# Nanobody variants against flagellar assembly factor FliW

Target, FliW from Bacillota: MRMDTKYFGEVDIVSTSIIHFPTGVLGFQQETEFVLLDFPNPSIFQILQSTKSKETAFIVINPYHMYPDYTFKLDESTVQALQLIDESDIMVLSIVTLKEPFKDSTMNLQAPIIINASKLSGKQFVINTNEYMTRAPITISDPLMAKGE

Starting nanobody, numbered sequentially along the chain: QVQLQESGGGLVQAGGSLRLSCAASGRTYSIQRMGWYRQAPGKEREFVATISRRGSTEYADSVKGRFTISRDNAKNTVYLQMNSLKPEDTAVYYCAASKEILVRRVGYPSDGMDYWGQGTQVTVSS

The predicted pose of the binder on its target:
Amino acid sequence: MRMDTKYFGEVDIVSTSIIHFPTGVLGFQQETEFVLLDFPNPSIFQILQSTKSKETAFIVINPYHMYPDYTFKLDESTVQALQLIDESDIMVLSIVTLKEPFKDSTMNLQAPIIINASKLSGKQFVINTNEYMTRAPITISDPLMAKGE
Amino acid sequence: QVQLQESGGGLVQAGGSLRLSCAASGRTYSIQRMGWYRQAPGKEREFVATISRRGSTEYADSVKGRFTISRDNAKNTVYLQMNSLKPEDTAVYYCAASKEILVRRVGYPSDGMDYWGQGTQVTVSS
Repeated sequence: MRMDTKYFGEVDIVSTSIIHFPTGVLGFQQETEFVLLDFPNPSIFQILQSTKSKETAFIVINPYHMYPDYTFKLDESTVQALQLIDESDIMVLSIVTLKEPFKDSTMNLQAPIIINASKLSGKQFVINTNEYMTRAPITISDPLMAKGE
Repeated sequence: QVQLQESGGGLVQAGGSLRLSCAASGRTYSIQRMGWYRQAPGKEREFVATISRRGSTEYADSVKGRFTISRDNAKNTVYLQMNSLKPEDTAVYYCAASKEILVRRVGYPSDGMDYWGQGTQVTVSS
């Protein structure tokens, strides 16, 4: 299917790549279908794009690029909702807020996006402790230097 | 709510093999990861191996290639096959289990265990 996207114009999307968010994302609870888009140039950032609203898209990053000790427990309701068997089913993404200059940009470690890629289901999970910041620093010096490996 | 019972410990000659078992009982439906830890005299308890519900394994460097963890989810039992045993493997071996999925960087050992067995002695003589 073709769809308009916030950052990449019109893109062809395979319906089997649509990730279902039954409870949406914080502030966007009505947005229940997303796709994960790669940047044209290799990047540690991706775009979580609504399939229903061009203007609804989130810049996301794997938090383990900056915070290797990032660790939290999932509650039973999230495990059941996402049909998780164990931790190997889990993809973790943090929503990024870009700032000018880029060094002031932040990532939300308090409320990660949890995706079961094999079941194509996702949820924004709020961590039950005060250990992690909603506006955590992104410590890379140049986003174009952050190539996937 | 979960009880863990180890078995299979004993005395073995260096270079020998031993197989530990750990059976879980009680509210076993909540068990996620199972694993083995050990404590030698005068040392702190250390990680040996863990296995997830899907069978993904992690090992301490000191036992890689010699020890194999396995799991039978239908029997709620975890095993540790210990080959090429050395005197430094002498310790009390503890079975452990977690009840929650711990989200963490892939490849890092888990230390978030919720249930522990009473331990079984393994002695490796020279």

Every structure described here, and every gain, loss or lack of change in binding, was computed rather than measured.

1. Val103Ile lengthened a CDR3 residue that made a backbone hydrogen bond with the target's Phe72 and packed against Phe72, Leu74 and Ile90. Predicted binding was reduced relative to the starting design. The mutant could not be placed reliably, but this hydrophobic patch may have no room for another methyl group.

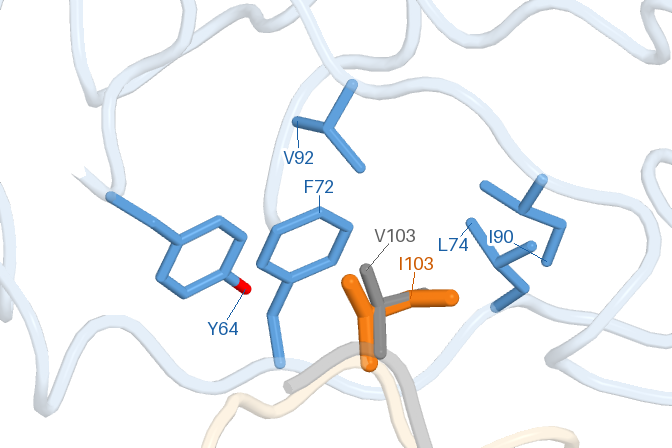
Val103Ile near Phe72, Leu74 and Ile90, with the old side chain gray, the new one orange and target residues blue. In every panel, a dashed line is a polar contact in that particular model; the discussion ignores those that don't recur across predictions.

2. Ile101Asn put an amide into CDR3, where isoleucine paired its backbone with the target's Leu74 and lay against Val79, Asp86 and Glu87. Predicted affinity was far lower. No dependable pose emerged, plausibly because partly burying a polar group costs more than it returns.

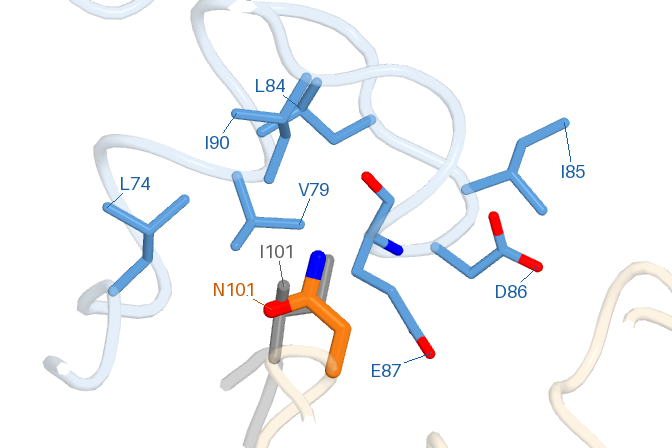
Ile101Asn laid onto the earlier design's pose, beside target Leu74, Val79 and Ile90.

3. Ile101Gly removed the same side chain from its place against the target's Val79, Asp86 and Glu87. The mutant came out far behind in the prediction, with its position uncertain. Glycine offers little to pack with and probably loosened the backbone that paired with FliW.

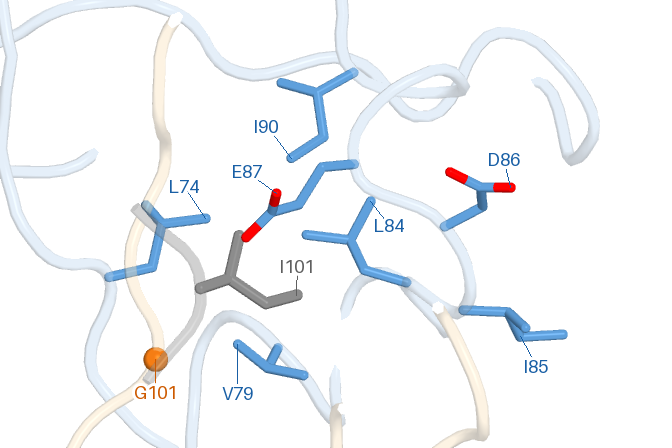
Ile101Gly among target Leu74, Val79, Asp86 and Glu87.

4. Arg54Lys changed a CDR2 residue that rested on the target's Ile85 and Asp86, with a backbone hydrogen bond to Asp86 and a salt bridge to Asp89. Predicted binding was essentially unchanged, and the edit was not kept. Lysine reproduced these contacts, suggesting that either long, positive side chain serves.

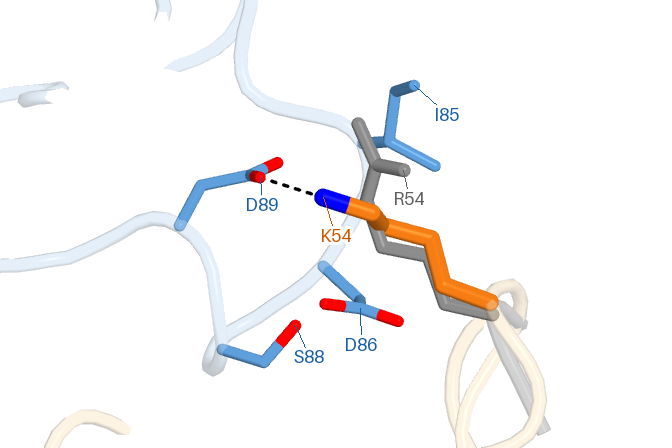
Arg54Lys beside target Ile85, Asp86 and Asp89.

5. Leu102Arg introduced a charge where the CDR3 leucine touched the target's Thr71. The prediction put it about level with the starting design, so leucine stayed. Arginine hydrogen-bonded to Thr71 but lay against FliW's positive Lys73. Nearby, the binder's Arg104 traded its Glu87 salt bridge for contacts with target Tyr64 and Thr71. Gains and losses may have cancelled.

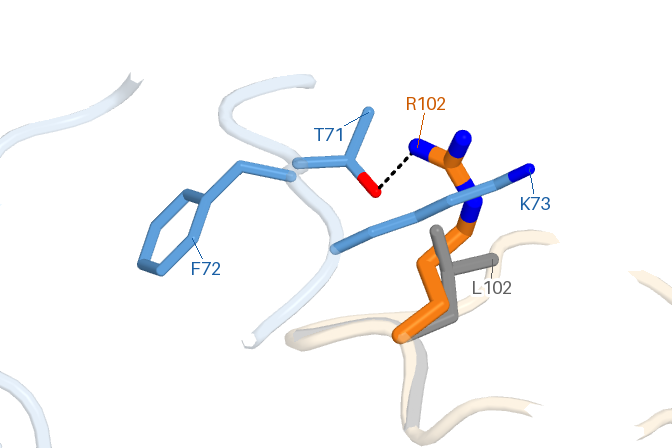
Leu102Arg beside target Thr71 and Lys73.

6. Arg53Glu reversed the charge of a CDR2 residue that only grazed the target's Ile85 and Asp86. Predicted affinity was lower. There was no trustworthy pose to inspect, but repulsion from this acidic stretch of FliW is a reasonable guess.

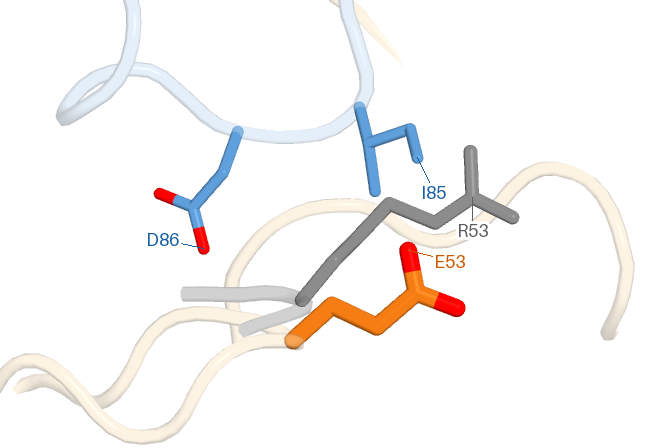
Arg53Glu near target Ile85 and Asp86.

7. Arg104Tyr replaced a CDR3 arginine that formed a salt bridge with the target's Glu87. This mutant fell behind in the prediction and had no well-defined binding mode. Tyrosine cannot make that bridge, although the bridge had vanished without net cost in Leu102Arg, so the ring's shape may also have mattered.

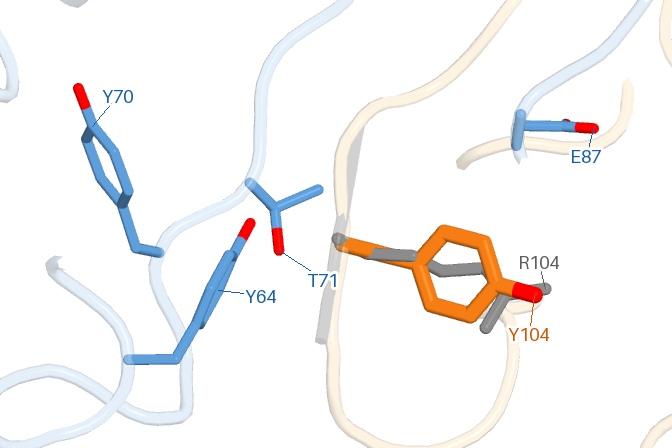
Arg104Tyr with target Tyr64, Thr71 and Glu87.

8. Arg33Tyr made the same exchange in CDR1, at the other arginine paired with the target's Glu87. Predicted binding was reduced. The modelled complex was unreliable, but the likely cost was the loss of a positive partner for that glutamate.

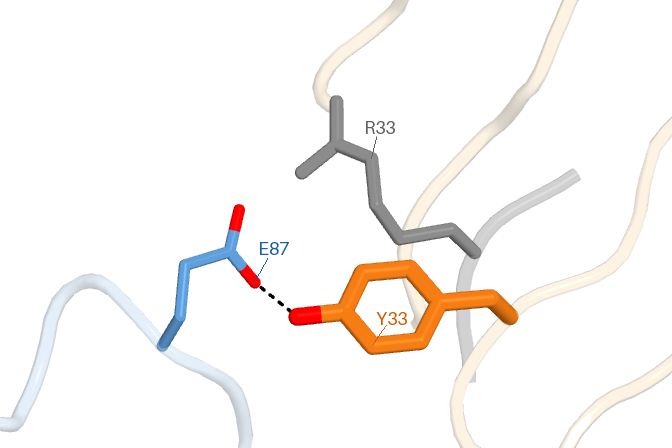
Arg33Tyr next to target Glu87.

9. Gly112Ala added a methyl group at a CDR3 position with no consistent target contact. Predicted binding improved, and this became the best design so far. Alanine merely brushed the target's Lys73. However, the binder's Ile101 now reached FliW's Ile90 and its Val103 gained a backbone hydrogen bond to FliW's Thr71, while its Leu102 left Thr71 and its Arg104 lost the salt bridge. Alanine may have acted indirectly, by restricting the loop's shape.

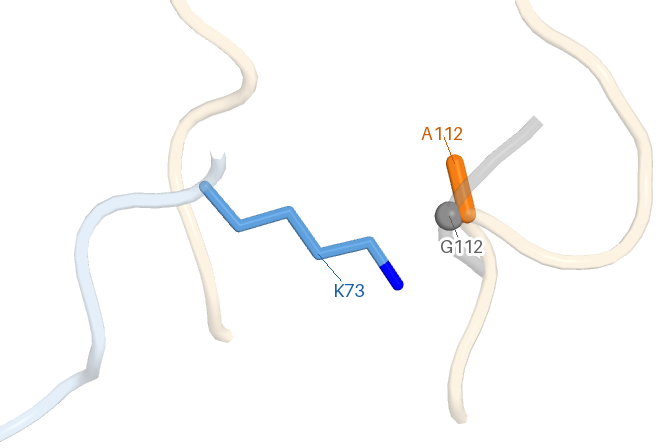
Gly112Ala near target Lys73, with the old binder laid onto the new pose.

10. Ser52Lys, made with Ala112 in place, enlarged a CDR2 serine that sat against the target's Asp86 and hydrogen-bonded to it. Predicted affinity was far lower, and no convincing pose was found. Although its charge suits an acidic surface, lysine was probably too large for so close an approach.

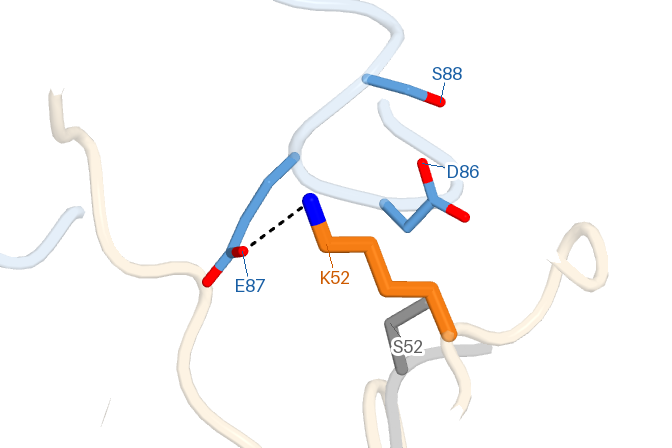
Ser52Lys beside target Asp86, Glu87 and Ser88.

11. Ser52Thr added a methyl group while retaining the hydroxyl available to the target's Asp86. The mutant finished far behind the best design so far in the prediction. Its contacts could not be assigned, but together with the lysine result this suggests a very tight space.

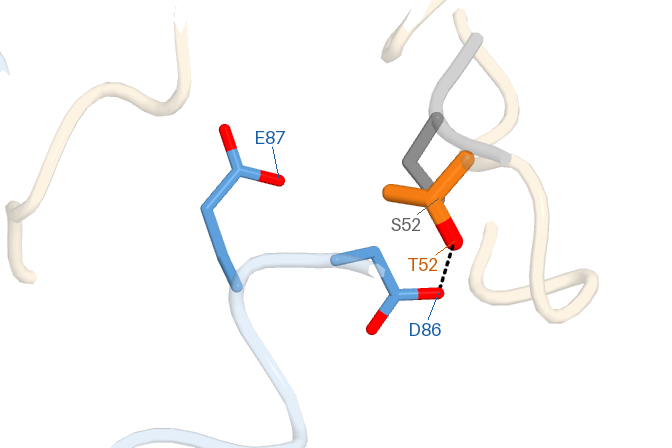
Ser52Thr beside target Asp86 and Glu87.

12. Ile101Phe placed a ring where isoleucine now touched the target's Val79, Leu84, Asp86, Glu87 and Ile90. Predicted binding was reduced. Phenylalanine kept the backbone bond to FliW's Leu74 and reached Ile85 but lost Ile90, and CDR2 gave up some contacts with target Ile85 and Asp86. The ring may have nudged that neighbouring loop away.

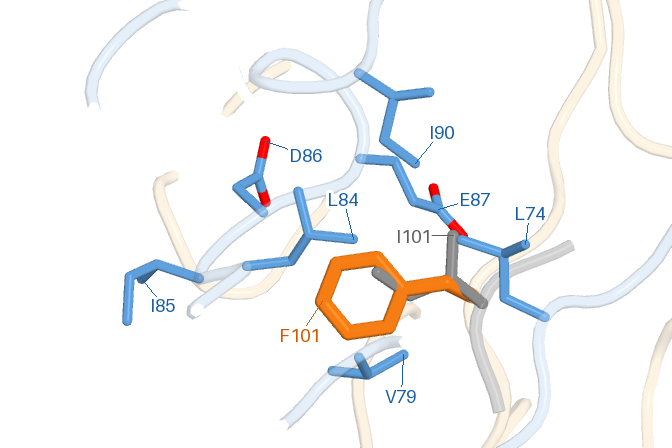
Ile101Phe among target Val79, Leu84, Ile85 and Ile90.

13. Asp111Trp put a large aromatic group in place of a CDR3 aspartate that skimmed the target's Lys73. Predicted affinity was about the same, and aspartate was retained. Tryptophan lay on target Thr71 and Lys73, but the contacts that the binder's Ile101 and Val103 had gained with Ala112 disappeared, perhaps offsetting the added packing.

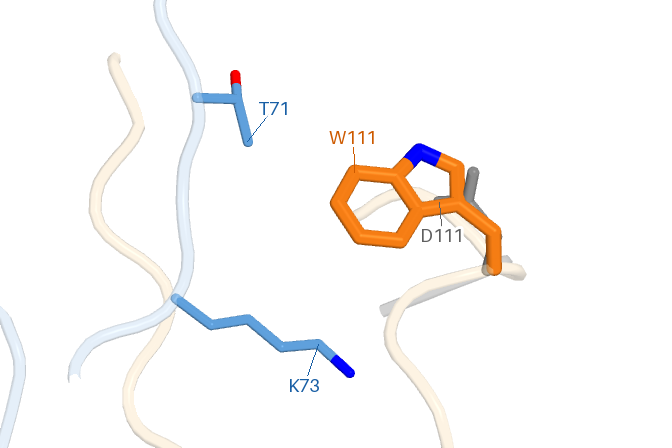
Asp111Trp near target Thr71 and Lys73, with the old binder laid onto the new pose.

14. Glu100Arg reversed the charge of a CDR3 residue that, in the best design so far, lay against the target's Lys73 and Asp75. Predicted binding was sharply reduced. The mutant had no reliable placement, possibly because a long, positive side chain both crowded and repelled Lys73.

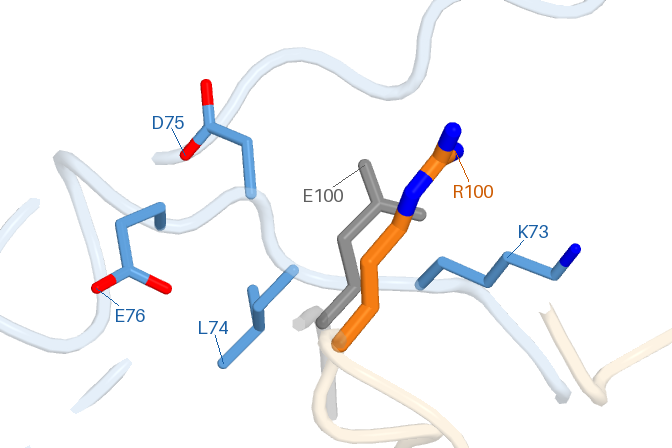
Glu100Arg with target Lys73, Asp75 and Glu76.

15. Glu100Ser put a small, neutral residue at that same contact with the target's Lys73 and Asp75. It came out ahead in the prediction and was carried forward with Ala112. Serine still touched Lys73, which regained a salt bridge with the binder's Asp114, and the binder's Gln32 and Lys99 reached target Val79 and Glu76, respectively. Removing bulk and negative charge beside Asp75 probably let the loop settle more comfortably.

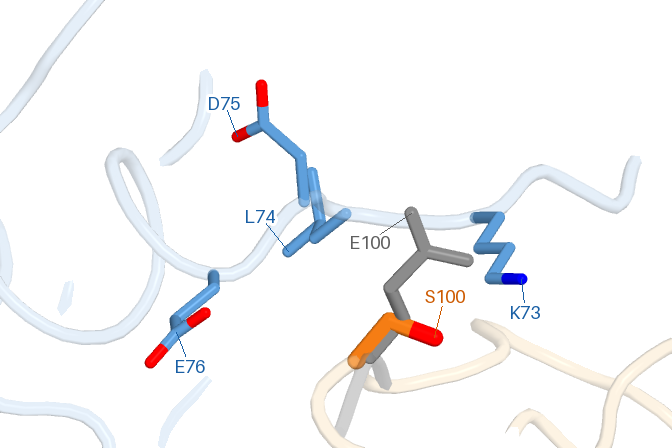
Glu100Ser with target Lys73, Asp75 and Glu76.

16. Arg53Val shortened the CDR2 arginine, which by now rested on the target's Ile85. Predicted affinity was far lower. Valine still touched Ile85, though the new contacts of the binder's Gln32 and Lys99 were lost. These shifts hardly explain so large a drop. Since glutamate had also fared worse here, positive charge near target Asp86 may matter.

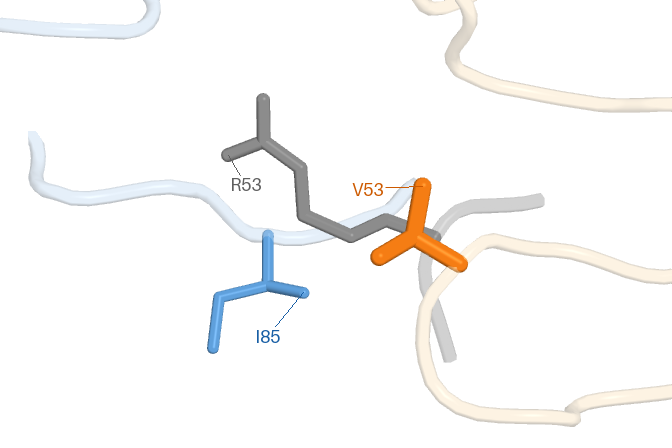
Arg53Val next to target Ile85.

17. Arg105Phe replaced a CDR3 arginine that made only glancing contact with the target's Thr71. Predicted binding improved greatly, and the edit was kept. The ring lay across target Thr71, Phe72 and Lys73, and the binder's Asp111 gained a backbone hydrogen bond to Lys73. The new packing apparently outweighed the loss of the contacts made by the binder's Gln32, Lys99 and Asp114.

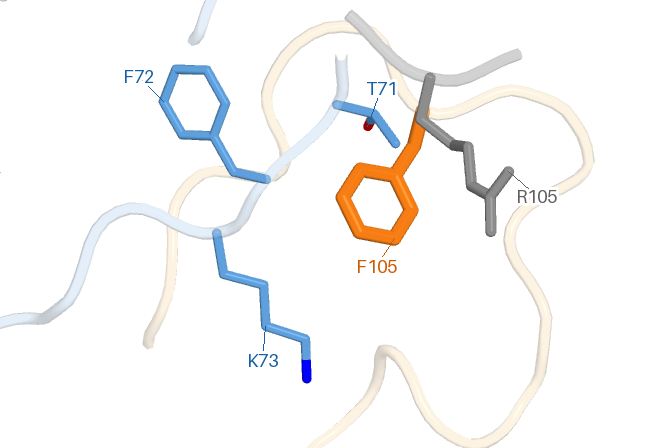
Arg105Phe beside target Thr71, Phe72 and Lys73.

The best design overall was Glu100Ser+Arg105Phe+Gly112Ala, which had a confidently modelled interface and came out far ahead of the start in the prediction: QVQLQESGGGLVQAGGSLRLSCAASGRTYSIQRMGWYRQAPGKEREFVATISRRGSTEYADSVKGRFTISRDNAKNTVYLQMNSLKPEDTAVYYCAASKSILVRFVGYPSDAMDYWGQGTQVTVSS

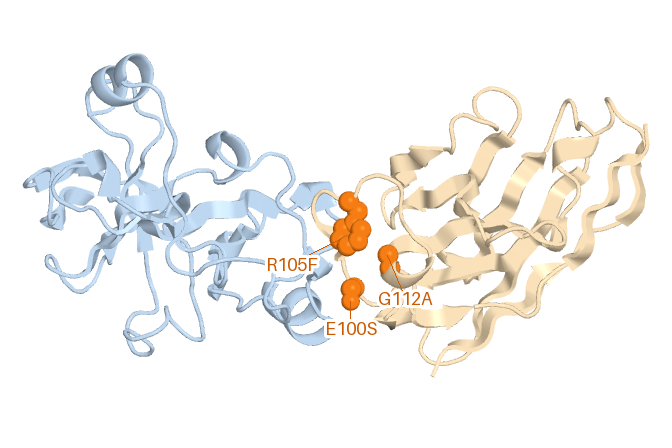
The final complex, with FliW pale blue, the nanobody pale orange and the side chains of Glu100Ser+Arg105Phe+Gly112Ala as orange spheres.

Against this site, the predictions favor a CDR3 that pairs its backbone with FliW's strand at Phe72 and Leu74, through binder positions 103 and 101. Both want closely fitted, branched hydrophobic side chains: valine was preferred to isoleucine at 103, and isoleucine to asparagine, glycine or phenylalanine at 101. Around this core they favor an aromatic ring at 105, a small neutral residue at 100, and alanine over glycine at 112.

Opposite the target's acidic Asp86, Glu87 and Asp89, the predictions favor a small serine at binder position 52, arginines at 33 and 53, and arginine or lysine at 54. They argue against enlarging 52, putting tyrosine at 104, or placing arginine at 100 beside the target's Lys73. Extra contacts alone were not enough, since arginine at 102 and tryptophan at 111 each touched more of FliW without improving predicted binding.